Side-chain preferences of a minibinder against a Lon N-terminal domain

The target was a Lon N-terminal domain-containing protein from Bacteria candidate phyla: MSSPRPTLILPIFPLPDVTFFPHTLLPLHVFEARYRAMVVDALARDRRLAVVRLRPGFEAAYAGKPAVRDVAGAGEIVSWERLANGRYNILLKGEWRVRLGRERPSDTLYRLVEAHRLEDAPPAADAAPVLARIRAACARLLAALGRPADLLDTALADGQAPGVVADRIAAAVVPDADLRQALLETLEVDRRLARLADALDALVRELSGGRG

The starting binder had 70 residues: MVKTLREAAKGDPEDKKIAKRLYKLMFKYFKKVVKEEGEDKELIQYLLGYAAAVGEDITEEELKKKLKED

A model of the two together, with the target as the first chain:
């Protein structure tokens, strides 16, 4: 019979090293012609798009339809400017994780795909211990980089769902694109938090020990 | 393709101009949010992080003041 969940239709923005998490901001300078057209069209409709990571080896197919990961971030263009040369600066605000499905036929050079909203599987265990671990690791990381810890106060403020905290910290401080994508793909919040904590501890050790 | 603010901030001088324009776009959005909804500490921390990325030497208090200016 029919699916119980509505399908979204989203333009996709395939990027090699960018991960777009829910509840985060992503400022982008858009210069490639097909993606400028995508921005124009999105601004005329619902201002929504998905940012999806290109799979390794994409370069040969890039001008056409390169392979992309199955899970992407979707959100809204909340601010934009059109530049004199026709390029766009845009600010995206993340709303959802989505699983990408079937590509829709289109006359445009950018791709339209079916997208299905994904929901976090909430933590089964008390998240307070792992959140404390993440806070401590972030504080050490920022100190090692000579940066103030102000980011931590807001990101770890009371009342935020643990999955949202994980996403905001991953976007802010996780440099590895493979790891950011793995965190985006991890719907079980207990596992996402544990992976983030382990990754932050490893980063702290790397910067403190000077090992490559 | 596309450049993020953080990628552009690490690039050549033209890329760094792009990063600063992206920061100004974020600043414009935050002024709108503060004007319409009041201060949001979460958004201010986002903006401070991006200010650092583009080499803007600004404190939280200076930033709050600038967000309230006409």
């Amino acid at each position: 019979m029919s699916s119980p969940r509505p399908t979204l239709i989203l333009p996709i923005f395939p990027l090699p090293d960018v991960t777009f998490f829910p509840h985060t901001l992503l400022p982008l300078h858009v210069f490639e012609a097909r993606y400028r057209a995508m921005v124009v069209d999105a601004l005329a409709r619902d201002r929504r798009l998905a940012v999806v990571r290109l799979r390794p080896g994409f370069e040969a197919a890039y001008a056409g339809k390169p392979a992309v990961r199955d899970v992407a971030g979707a959100g809204e263009i909340v601010s934009w400017e059109r530049l004199a040369n026709g390029r766009y600066n845009i600010l995206l605000k993340g709303e959802w994780r989505v699983r990408l499905g079937r590509e829709r036929p289109s006359d445009t050079l950018y791709r339209l795909v079916e997208a299905h909203r994904l929901e976090d599987a909430p933590p089964a265990a008390d998240a307070a211990p792992v959140l404390a671990r993440i806070r401590a690791a972030c504080a050490r990381l920022l100190a090692a980089l000579g940066r103030p810890a102000d980011l931590l106060d807001t990101a770890l403020a009371d009342g935020q769902a643990p999955g949202v905290v994980a996403d905001r910290i991953a976007a802010a401080v996780v440099p590895d694109a493979d790891l950011r994508q793995a965190l985006l793909e991890t719907l079980e919040v207990d596992r996402r938090l544990a992976r983030l904590a382990d990754a932050l501890d490893a980063l702290v050790r790397e910067l403190s020990g000077g090992r490559g | 393709m596309v450049k993020t603010l953080r990628e552009a901030a690490k690039g050549d001088p033209e890329d760094k101009k792009i990063a600063k324009r992206l920061y100004k776009l974020m600043f414009k959005y935050f002024k709108k949010v503060v004007k319409e909804e009041g201060e949001d500490k979460e958004l201010i921390q986002y903006l401070l992080g991006y200010a650092a990325a583009v080499g803007e030497d600004i404190t939280e208090e200076e930033l709050k003041k600038k967000l309230k200016e006409d």

The site centered on a target strand, whose Pro27 and His29 formed backbone hydrogen bonds with binder Leu5 and Lys3. The binder's second helix covered the neighboring sheet, and its third reached target Thr154 and Arg168. All structures and binding effects described here were computed, and none was measured. Each design was compared with the baseline, the best sequence up to that point, and its mutations were kept only if it became the new baseline.

V2F was predicted to weaken binding. In the binder's short strand, Val2 had nestled among target Phe13, Leu15 and residues 28 to 30. Phenylalanine lay instead against Leu15, Pro16 and Val18, suggesting that the ring did not fit the original space.

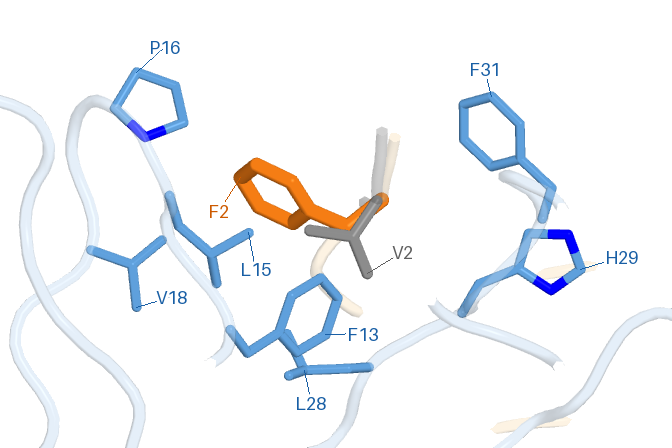
V2F near target Phe13, Leu15 and Val18, with the old side chain gray, the new one orange and target residues blue. These views use one predicted model apiece and draw its polar contacts as dashes; the description keeps to bonds found in a majority of the models.

K3M, L22M and Y46D together left predicted binding about the same. Both methionines touched target His29, and Met22 preserved the leucine's contacts. Asp46 replaced packing against target Leu25 with a hydrogen bond to its backbone.

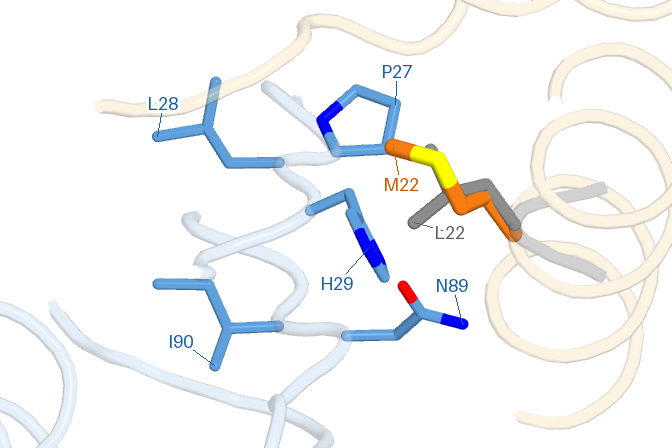
L22M beside target Pro27, Leu28, His29 and Asn89.

K3I was computed to be neutral. Isoleucine added packing against target His29 and retained the backbone hydrogen bond, which requires no particular side chain.

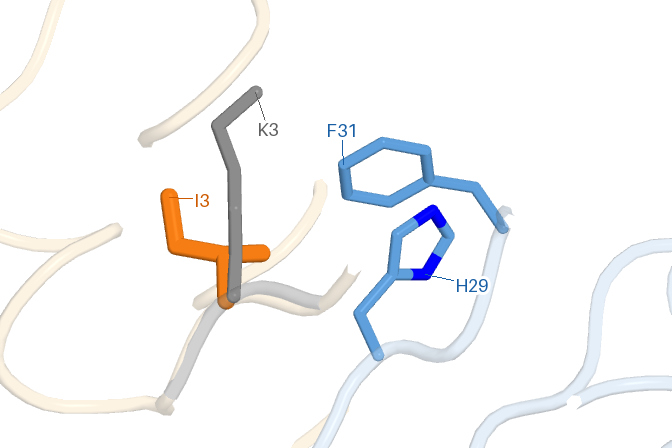
K3I with target His29 and Phe31.

E42Y was predicted to strengthen binding greatly and became the baseline. In the third helix, Glu42 had touched target Thr154 and formed a salt bridge with Arg168, whereas tyrosine simply rested against Arg168. An aromatic ring offers arginine a broad surface and costs less to desolvate than a carboxylate, which may explain the gain.

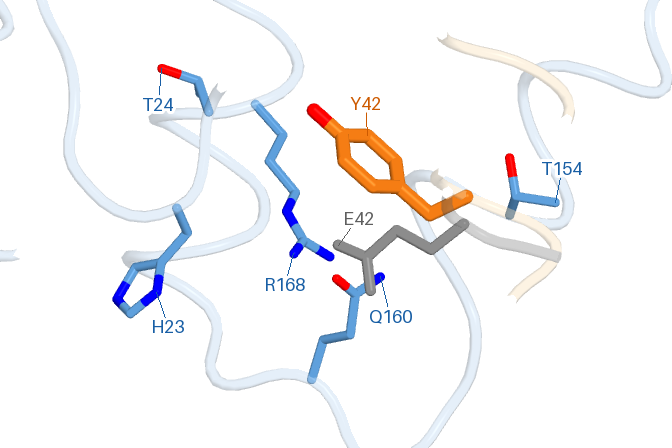
E42Y among target Thr24, Thr154 and Arg168.

The design combining Y42E and L43V was predicted to bind far worse. The salt bridge to target Arg168 returned, and binder residue 43 lost a marginal contact with target Leu25. Removal of the tyrosine was probably the main cause, given the preceding result.

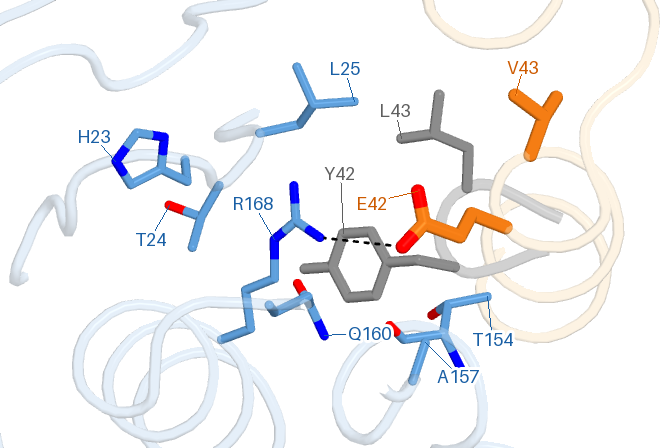
Y42E and L43V near target Leu25, Thr154 and Arg168.

V2A, K41G and Y50A were jointly favored by the calculation, and all three entered the baseline. Ala2 kept only target Phe13 among the valine's partners, Gly41 exchanged packing on target Thr154 for a backbone hydrogen bond, and residue 50 lost contact with target Pro27. Elsewhere, binder Met1 gained a hydrogen bond to target Tyr62, and Leu43 settled against target Leu25. Smaller side chains may have allowed better seating, but their separate effects were unresolved.

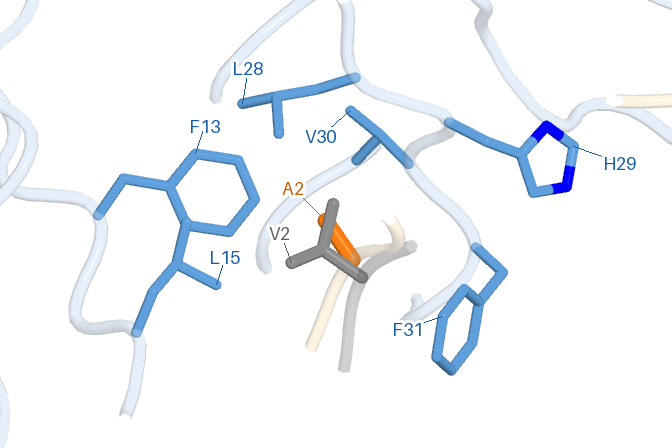
V2A with target Phe13, Leu15, Leu28 and Val30.

A2W, Y42T and Q45R together were computed to be strongly unfavorable. Like phenylalanine before it, Trp2 left target Phe13 for Leu15, Pro16 and Val18. Thr42 lost the tyrosine's contacts with target Ala155 and Arg168. New salt bridges from Arg45 to target Asp150 and Asp153 apparently could not compensate.

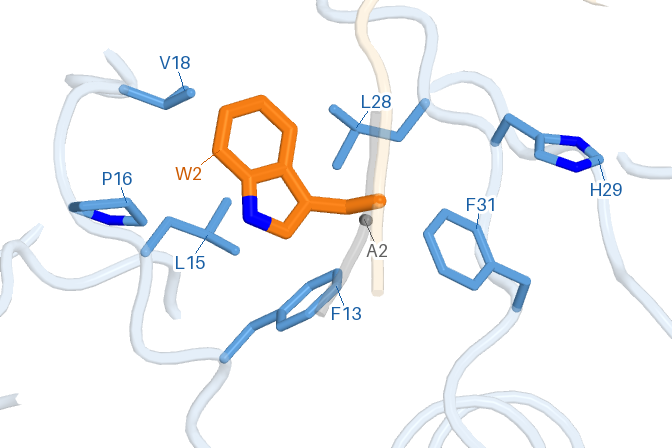
A2W near target Phe13, Leu15, Pro16 and Val18.

Y46A made little difference to predicted binding and was not retained. Tyr46 had packed against target Leu25 and hydrogen-bonded to its backbone, while alanine only grazed it. Binder Tyr42 moved from target Ala155 toward Thr24, perhaps offsetting the loss.

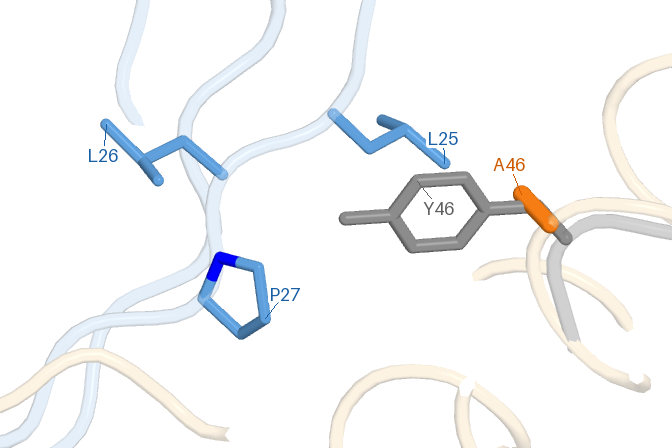
Y46A beside target Leu25, Leu26 and Pro27.

T4W with Y42S was expected to hurt binding. In the binder's strand, Trp4 traded target Leu28 for Val18 and Leu26. Ser42 hydrogen-bonded to target Arg168 but lacked the ring's packing, so either mutation could have been responsible.

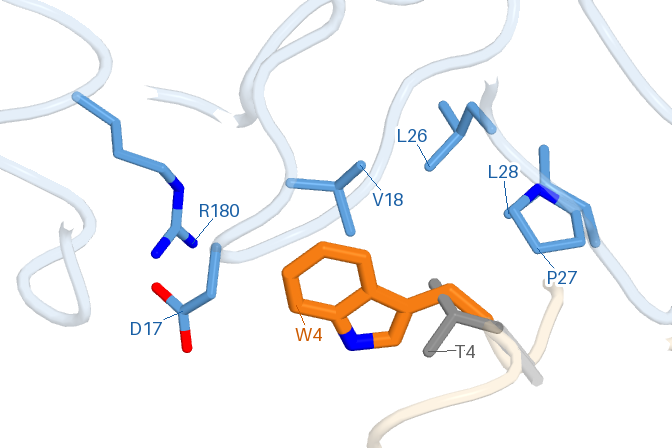
T4W among target Val18, Leu26 and Leu28.

The calculation disfavored the combination of K3N, I18Q and G41T. Asn3 preserved the strand pairing, and Gln18 added hydrogen bonds to target His29 and Asn89. Thr41 touched target Thr154 without the glycine's backbone hydrogen bond. That loss, or the cost of partly burying polar groups, may have outweighed the new bonds.

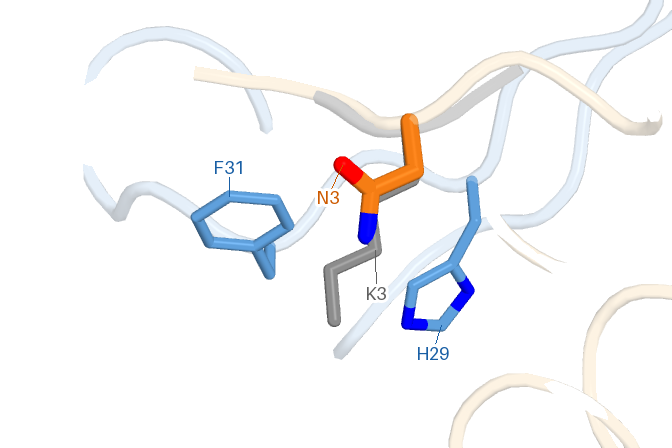
K3N next to target His29 and Phe31.

L22F, in the second helix, was predicted to weaken binding. The ring kept the leucine's contacts with target Pro27, Leu28 and Asn89 and added His29. However, the backbone hydrogen bond between binder Leu5 and target Pro27 disappeared, as did that from Gly41 to target Thr154, suggesting that the extra bulk displaced the binder.

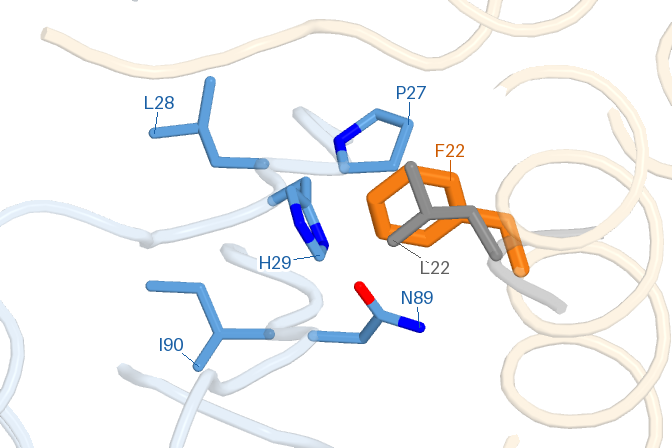
L22F with target Pro27, Leu28, His29 and Asn89.

The design carrying M1W, K3H and L5F was predicted to bind about as well as the baseline. Trp1 additionally reached target Leu15, His3 lay against target His29 and Phe31, and Phe5 stayed on target Pro27. The backbone hydrogen bonds at these positions survived, which may have mattered more than the added surface.

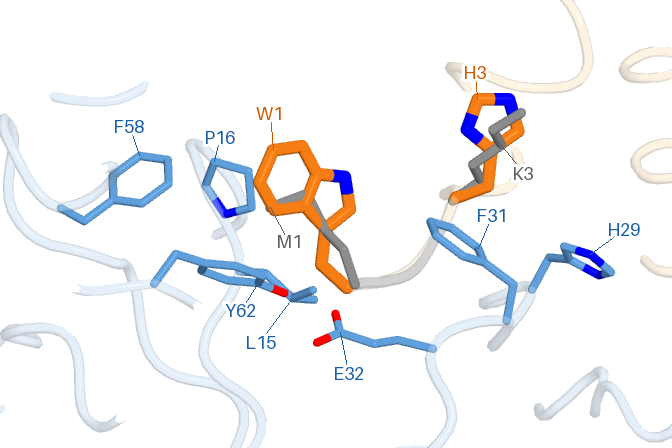
M1W and K3H near target Pro16, His29, Phe31 and Tyr62.

L22Y was expected to hurt binding severely. Although tyrosine added a hydrogen bond to the backbone of target His29, the same bonds from binder Leu5 and Gly41 were lost as with phenylalanine. Crowding by a rigid ring would fit both results and the apparent tolerance of flexible methionine. The contacts did not explain why tyrosine fared worse.

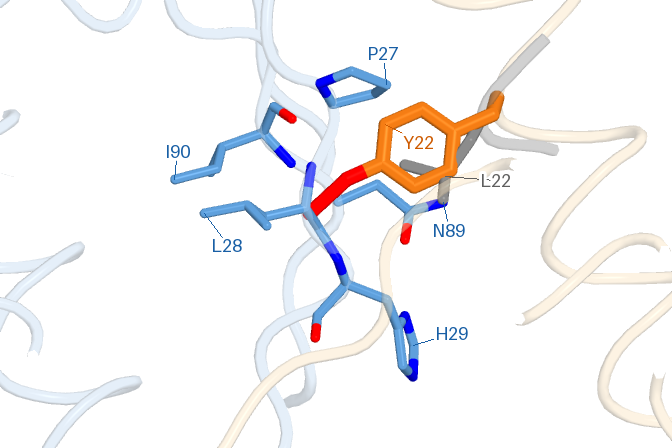
L22Y beside target Pro27, His29 and Asn89.

L43M was neutral in the calculation. Methionine did not maintain the leucine's contact with target Leu25, implying that this contact contributed little.

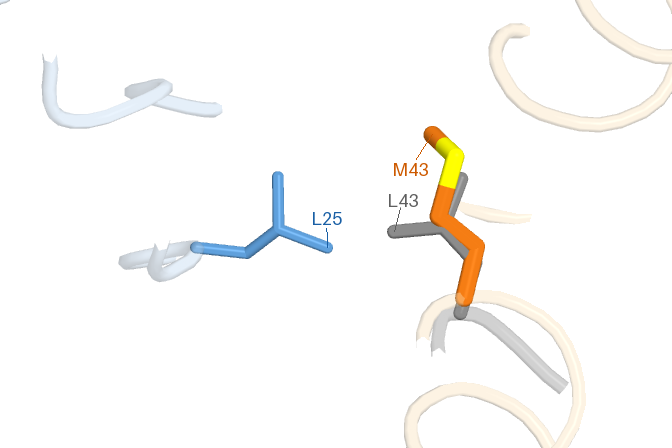
L43M and target Leu25.

F30I with Y46A was predicted to strengthen binding, and the pair joined the baseline. Ile30, in the second helix, packed against target Leu25 as phenylalanine had. Ala46 made no lasting contact, while binder Tyr42 reached target Thr24 and took over the hydrogen bond to the backbone of target Leu25. Because Y46A alone had been neutral, the gain seemed to require F30I, either by itself or through the combined removal of two rings.

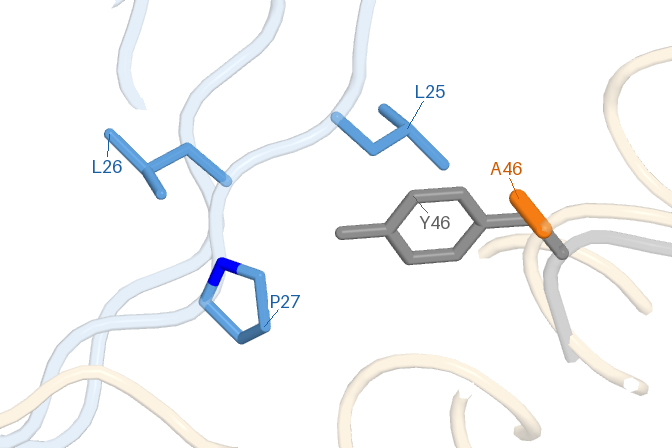
Y46A with target Leu25, Leu26 and Pro27.

T4Y with Y42L was computed to be unfavorable. Tyr4 kept target Val18 but lost Leu28. Leu42 packed against target Leu151, Ala155 and Arg168, but had no hydroxyl to offer the backbone of target Leu25. Binder Leu5 also lost its hydrogen bond to target Pro27, and the penalty could not be assigned to either mutation alone.

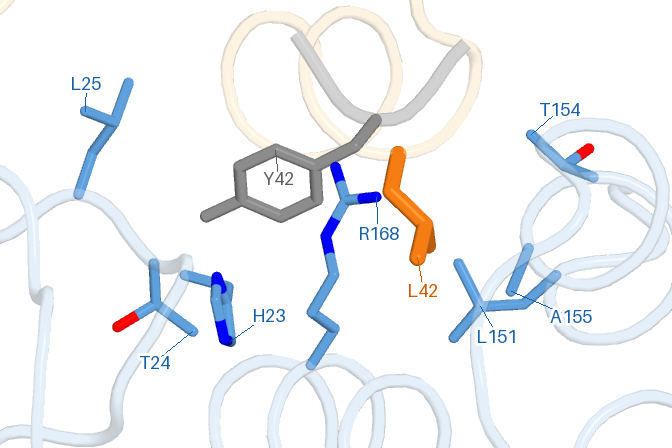
Y42L among target Thr24, Leu25, Leu151, Ala155 and Arg168.

A8L left predicted binding essentially unchanged. In the first helix, leucine reached target His29 where alanine had made no stable contact, without evident benefit.

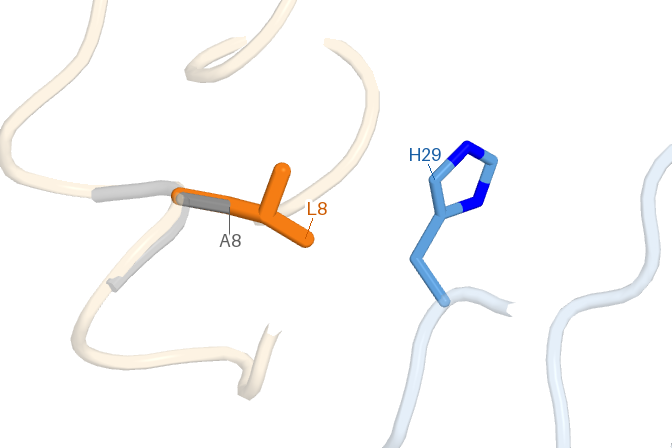
A8L next to target His29.

The best design overall carried V2A, F30I, K41G, E42Y, Y46A and Y50A. It had a confidently modelled interface and was predicted to bind far better than the starting binder.

Its sequence was: MAKTLREAAKGDPEDKKIAKRLYKLMFKYIKKVVKEEGEDGYLIQALLGAAAAVGEDITEEELKKKLKED

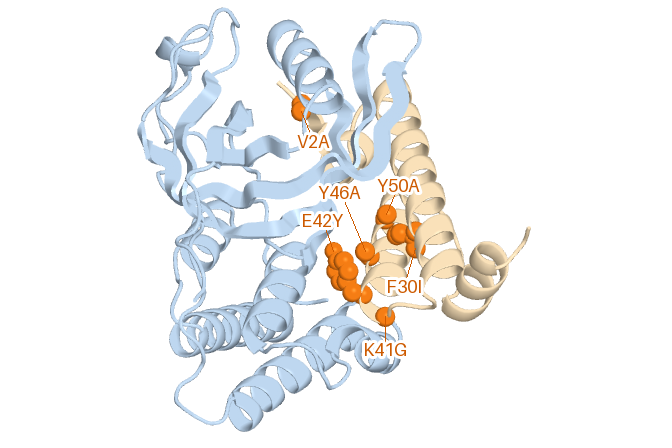
The final complex, with the target pale blue, the binder pale orange and side chains that differ from the start as orange spheres.

Taken together, the predictions favored a binder whose residues 3 and 5 paired through their backbones with target His29 and Pro27, with considerable freedom in their side chains. Binder Ile18, Leu22, Leu25, Met26, Tyr29 and Ile30 formed a largely hydrophobic face over the sheet, flanked by a salt bridge from Arg21 to target Glu81, although several of these positions were never varied. The clearest preference was for tyrosine at binder position 42, where it could both pack against target Arg168 and hydrogen-bond to the backbone of target Leu25.

The calculations also favored small residues at binder positions 2, 41 and 50 as a group, isoleucine at 30 alongside alanine at 46, and a nonaromatic hydrophobic residue such as leucine at 22. They argued against aromatic rings at positions 2 and 22, against replacing Tyr42, and against adding side-chain contacts at the expense of backbone pairing with the target strand.